Client: What surface of the target does the binder cover?

Consultant: A largely hydrophobic patch of loops, strands and helices, with charged residues around its rim. The target is a DUF2505 domain-containing protein from Alcanivoracaceae, and the binder is an 83-residue minibinder with three helices. All structures and binding changes here are computed predictions, and none is an experimental observation.

Client: Here is the target sequence: MQFERRRTFPVDAATLLAALTSRDYFDARHAMSGITAYRYDAFGPTERGLEIRIAREMEIRSNNVPAFAKRFVGQSATLTTAFLWTRTDRQPYQAQYEFTVGRIPVQVRGTMTLHDDAGGAVQDIRAEITSSVPLVGGKLVELVAGQLDKGLASDYRATLRYLNGERG

And here is the starting binder: MDVEEEFPDLFGALRFLMLILSNSEDDVSDILKKLFKLYYEVEEAFEKYHKTKNEEEAKKLLKEAQKKLEKIIEEFMDKHFGD

Folding the sequences together gives this model.
């Protein structure tokens, strides 16, 4: 399944790029979401571009878990988010990204670009969502696409807060 | 259908959904309850298969569980992303 979104920001693309490639931004984003357990597995230039790889633990939370299923509370998997910025010296700035959770049946891969527009910036996001599980792969991919869309809306609001000076 | 691969695949899909939805801002309590119940049904089918080695019965139970999971996902999508 393919997925596209366009987002606009009240800062130029160079300012947005500096934010999206800073450790301070990702630290602030995690703090805004109340996430304290995460690590950077990579954060810096490589021969392929600027690499950012973030790992955090997700666990089954107790809210909305009924009493008969409390044994699942606290079971966890690693969420990995990876960015590779392949062009940062001229617009449109370009990155590849990948999002995975544990040993799971769904993978999200995509691209993003940043460019100046009308005194601000435009971010174009393209994603491809695939499943390795034949039984329920199509329905599972549809669900993940919906969750990605809601996550991107939350991400957008948090990024605007960060650009306005908030750090969590 | 390869029963030995389908059980781990279905367990994996169920655990993934439990993980993602328990971290959702949406009101997903009813959907999570159905997912947890289905997980227990699949566990029971898996244990029965290991005791009986009845591949035909296991295939039937897996197809039933798959249909239930698809229905649970459709219900979630209709409630939270409905057209």

How do they fit together?

Consultant: Binder helix 1 lies across target M58 to R61, I104, P105 and L140. Helix 2 covers the target from N64 to F72, and helix 3 runs along it from L135 to L143.

Client: Round 1 is G12→L. Is this variant a weaker or stronger partner for the target?

Consultant: Stronger, the model predicts, and it becomes the current lead. G12 in helix 1 only grazes target P105, whereas leucine rests against both I104 and P105. A side chain here probably fills space that glycine leaves empty, and leucine also suits a helix better.

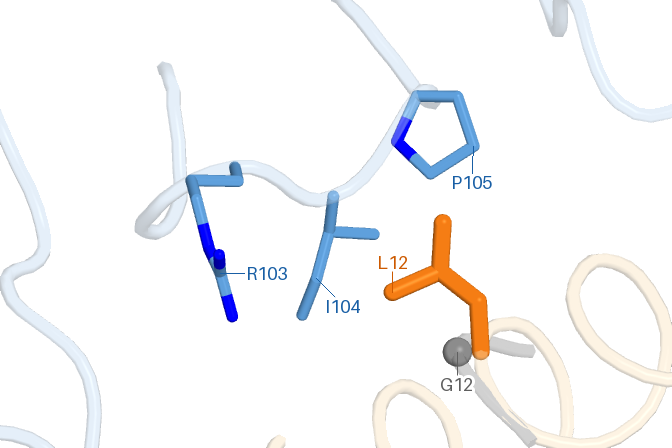
G12→L beside target R103, I104 and P105, with the old residue in gray, the new one in orange and target residues in blue. Dashes in these pictures mark polar contacts in a single prediction; a bond that most other predictions lack is treated as absent in the text.

Client: Round 2 pairs E43→T with M77→F. Is it correct to say that this outperforms the current lead?

Consultant: Incorrect; it is predicted to underperform by a wide margin. E43 in helix 2 forms a salt bridge with target R71, which short, uncharged threonine cannot keep. M77 in helix 3 lies against target E142 and L143, while the stiffer phenylalanine finds no lasting contact. Either loss could be responsible, and both substitutions are dropped.

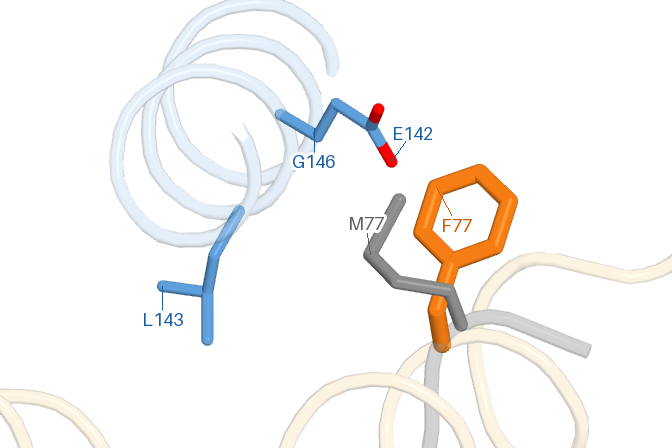
M77→F with target E142, L143 and G146.

Client: What verdict would you give S22→M in round 3?

Consultant: Very unfavourable; predicted binding falls sharply. S22 in helix 1 sits against target I60. Methionine keeps that contact, reaches V65, A69 and V73, and makes backbone hydrogen bonds with R61 and S62. Those gains do not explain the result. Contacts shift elsewhere too, with binder L19 leaving target E59 and S76, so the larger residue may disturb how the helix sits.

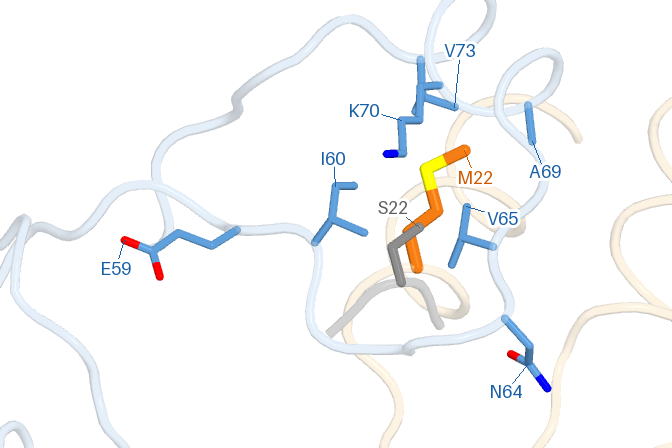
S22→M among target E59, I60, N64, V65, A69, K70 and V73.

Client: Round 4 brings F16→L and E70→L. A weaker or a stronger partner?

Consultant: Apparently neither, in the prediction, so the current lead stays. In helix 1, F16 touches target I104, V106, L140 and V144, and the smaller leucine retains only I104 and L140. In helix 3, leucine keeps E70's contact with target K139 and adds V136. The changes may offset each other, or each may matter little.

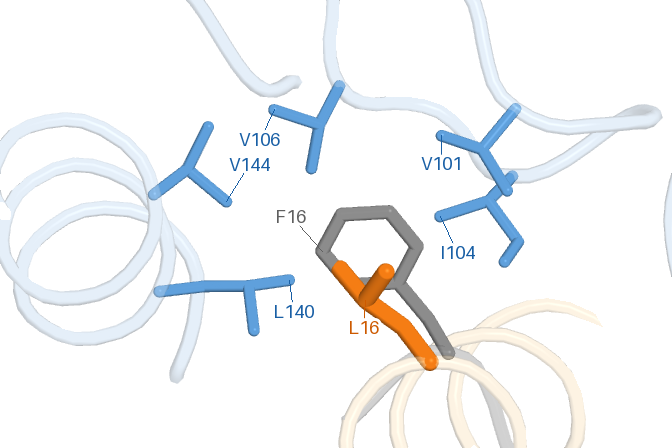
F16→L with target V101, I104, V106, L140 and V144.

Client: Does round 5, Q66→A with F81→A, outperform the current lead?

Consultant: It does in the model, and both substitutions carry forward. Q66 in helix 3 touches target L135 and V136 and hydrogen-bonds to the L135 backbone; alanine keeps only the contact with L135. F81, in the binder's tail, lies on target G146 and K150, and alanine lets go of both. Binder L10 and L19 gain contacts with target V136 and I60, but the direct losses leave the improvement hard to explain.

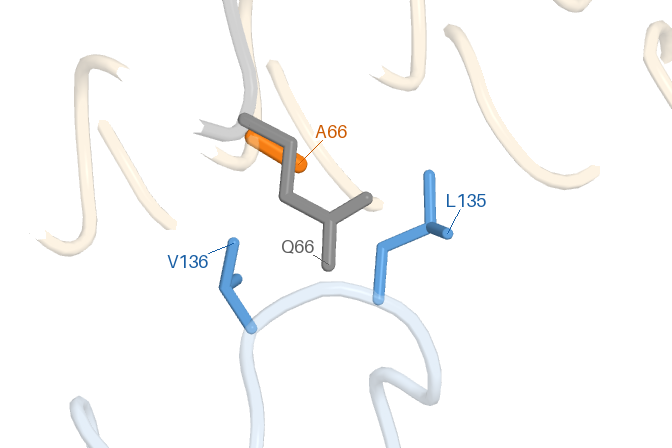
Q66→A next to target L135 and V136.

Client: What is your verdict on round 6, L19→R and I73→V?

Consultant: Unfavourable; computed binding goes down. L19 in helix 1 lies along target E59, I60 and S76, whereas arginine only skims M58, V73, Q75 and A77. In helix 3, valine preserves I73's contacts with target K139 and L143. A long charged side chain on a partly hydrophobic strand surface is the likelier problem, though the pair cannot be separated.

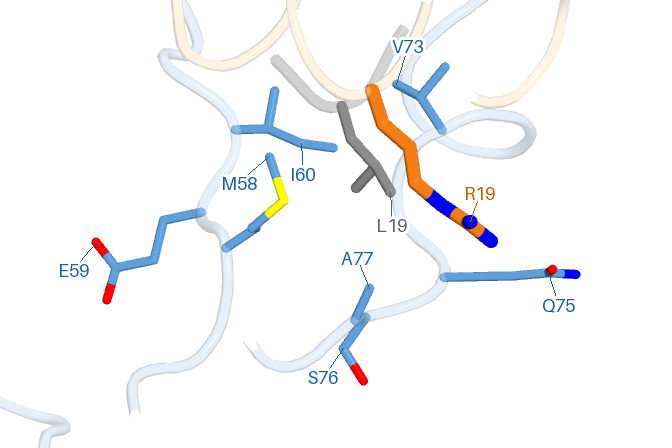
L19→R near target M58, E59, I60, V73, Q75, S76 and A77.

Client: Round 7 is L12→Q. Does that make a weaker or stronger partner?

Consultant: Neither, by the model's account, and leucine stays. In the current lead, L12 rests on target R103 and P105, which glutamine only brushes. That a polar residue of similar size does as well suggests that close hydrophobic contact is not essential here.

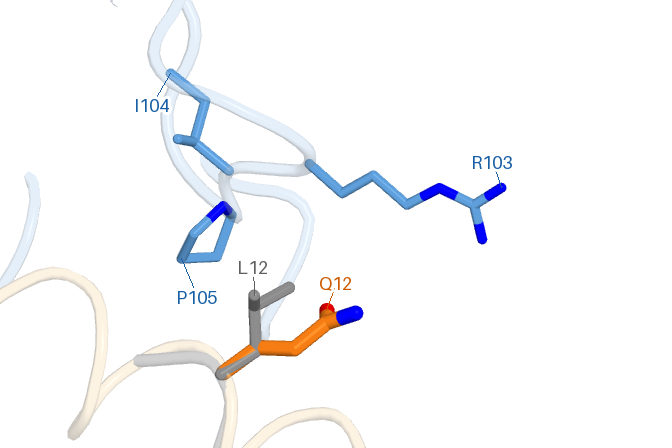
L12→Q beside target R103, I104 and P105.

Client: Round 8 is A66→Q. Is it correct to say that this beats the current lead?

Consultant: Incorrect; predicted performance is on par, so alanine remains. Glutamine adds target V136 to alanine's contact with L135, while binder L10 loses V136. Since restoring glutamine costs nothing evident, F81→A looks the likelier source of the gain in round 5.

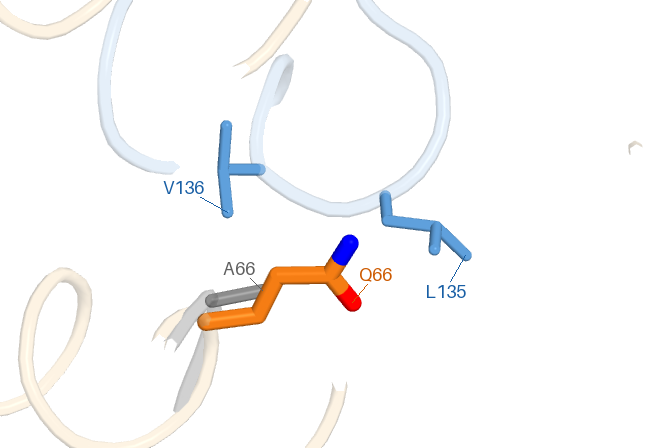
A66→Q next to target L135 and V136.

Client: How would you judge L12→I in round 9?

Consultant: Neutral; modelled binding is flat, and the current lead stands. Isoleucine meets target R103 and P105 just as leucine does. The position seems to accept medium-sized side chains of different shapes.

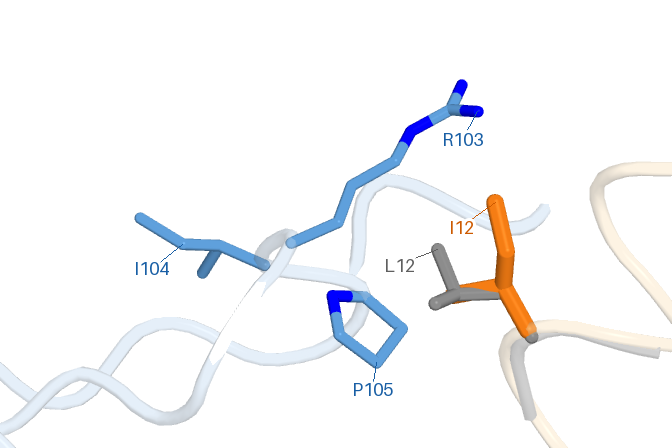
L12→I with target R103, I104 and P105.

Client: Round 10 combines D9→M and E70→I. Is the variant a weaker or stronger partner?

Consultant: Stronger, it appears from the model, and it takes over as the current lead. D9 in helix 1 touches only target V133, while methionine spreads over P105, S132, V133 and P134. Isoleucine at 70 keeps target K139 and adds V136. Both replace an acid with a nonpolar side chain beside nonpolar target residues, which plausibly helps, but neither can claim the credit alone.

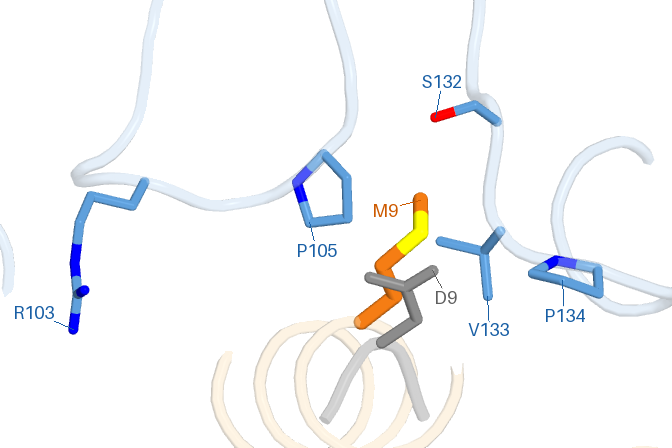
D9→M among target R103, P105, S132, V133 and P134.

Client: Does round 11, L12→F with L17→K, outperform the current lead?

Consultant: No; it is predicted to do far worse. L12 sits on target P105, whereas phenylalanine reaches toward V101, I104 and L140, and neighbouring binder F16 loses I104 and V144. L17, also in helix 1, lies against target L143, but lysine hardly meets L143 or Q147. The ring may crowd F16, the charge may be unwelcome on this hydrophobic face, or both.

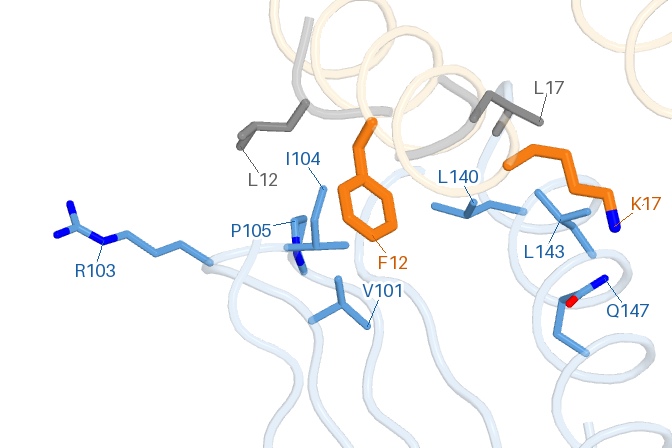
L12→F and L17→K with target V101, R103, I104, P105, L140, L143 and Q147.

Client: What verdict does round 12 get, with F76→Y and D83→E?

Consultant: Neutral; expected binding holds level, and neither is kept. Tyrosine in helix 3 retains F76's contact with target L143 and adds a hydrogen bond to Q147. At the binder's end, D83 lies against target K150, which glutamate scarcely touches. A new hydrogen bond need not pay off, perhaps because it replaces bonds to water.

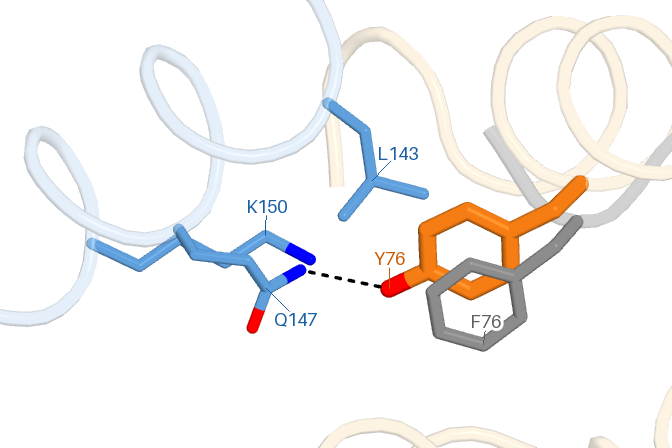
F76→Y with target L143, Q147 and K150.

Client: Round 13 puts F16→L together with L32→E. Weaker or stronger?

Consultant: Stronger, according to the prediction, and this is now the current lead. F16 here touches target V101, I104 and V144; leucine settles on I104 and L140. Binder L12 and A13 also gain I104 and L140, respectively, so helix 1 may seat better. In helix 2, L32 touches target N64, while glutamate only skirts N63 to V65, a mostly polar edge that may tolerate charge. F16→L was part of a neutral pair in round 4, so the gain could depend on L32→E or on the substitutions adopted since.

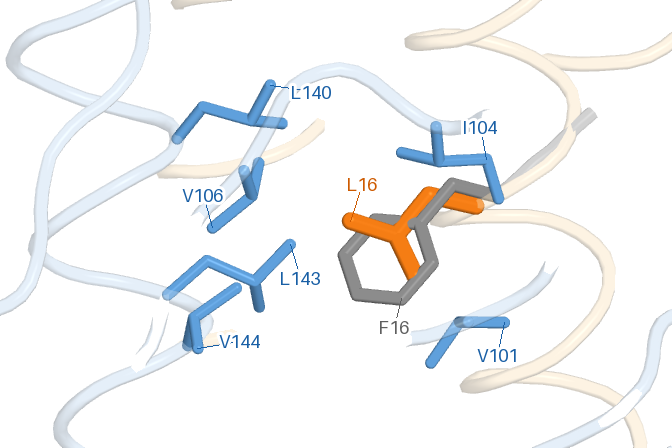
F16→L among target V101, I104, V106, L140, L143 and V144.

Client: Round 14 is Y39→G with I70→V. Would it be correct to say it outperforms the current lead?

Consultant: Incorrect; it underperforms in the model. Y39 in helix 2 leans on target F72, and glycine gives that up for a faint touch on F68. Valine at 70 still meets target V136 and K139. Losing the aromatic contact and putting flexible glycine in a helix is the more plausible cause, though it is not isolated.

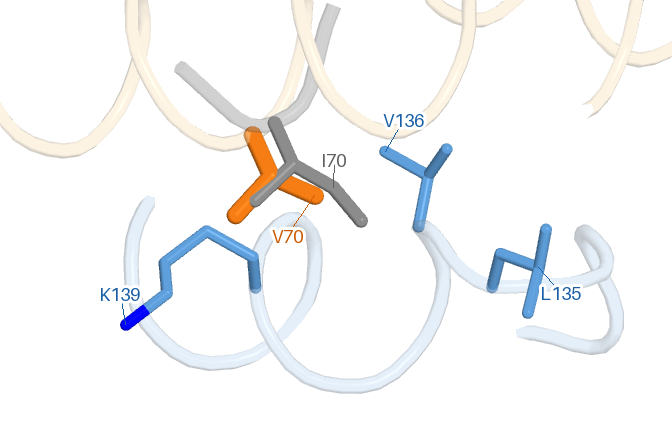
I70→V beside target L135, V136 and K139.

Client: And your verdict on round 15, S22→Y and E74→D?

Consultant: Unfavourable; predicted binding drops. In the current lead, S22 touches target I60 and hydrogen-bonds to the backbone of E59 and R61. Tyrosine loses these interactions and simply lies against R61. In helix 3, aspartate keeps E74's salt bridge with target K139. Together with round 3, this suggests that position 22 has little room for bulk.

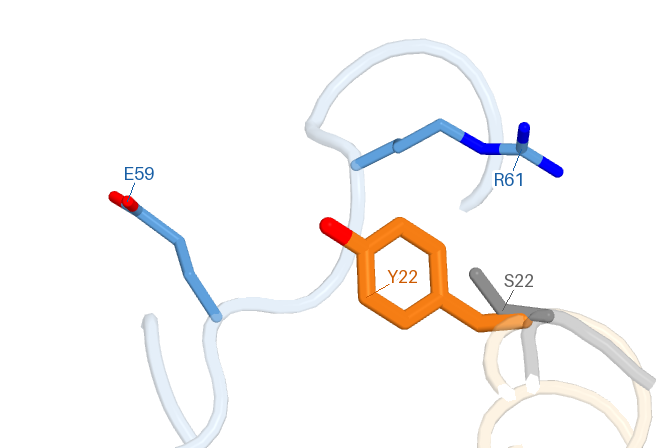
S22→Y near target E59 and R61, with the old binder laid onto the new pose.

Client: Which design is best overall?

Consultant: The one from round 13, carrying D9→M, G12→L, F16→L, L32→E, Q66→A, E70→I and F81→A. It is predicted to bind far better than the start, with a confidently modelled interface.

Its sequence is: MDVEEEFPMLFLALRLLMLILSNSEDDVSDIEKKLFKLYYEVEEAFEKYHKTKNEEEAKKLLKEAAKKLIKIIEEFMDKHAGD

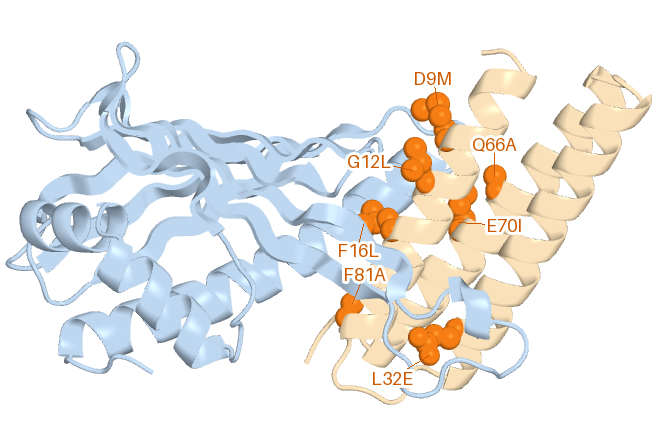
The whole final complex, with the target in pale blue, the binder in pale orange and side chains that differ from the start as orange spheres.

Client: So what does this target want from a binder?

Consultant: The predictions favor broad nonpolar coverage with polar anchors at the edges. In helix 1, that means binder M9 over target P105 and S132 to P134, a medium-sized residue at 12, and leucines at 16, 17 and 19 facing target I104, L140, L143 and M58. Small S22 suits the target backbone around I60.

In helix 2, the aromatic F36, Y39 and Y40 cover target F68 and F72, and E43 pairs with R71. In helix 3, nonpolar I70, I73, F76 and M77 follow target V136 to L143, with E74 pairing with K139. Position 66 takes alanine or glutamine, and 81 needs no ring.

The clearest things to avoid are methionine at 22 and a return to glycine at 12. Paired substitutions also argue, less certainly, against tyrosine at 22, phenylalanine at 12 or 77, positive charge at 17 or 19, glycine at 39 and losing the acid at 43. Extra contacts alone do not guarantee stronger predicted binding.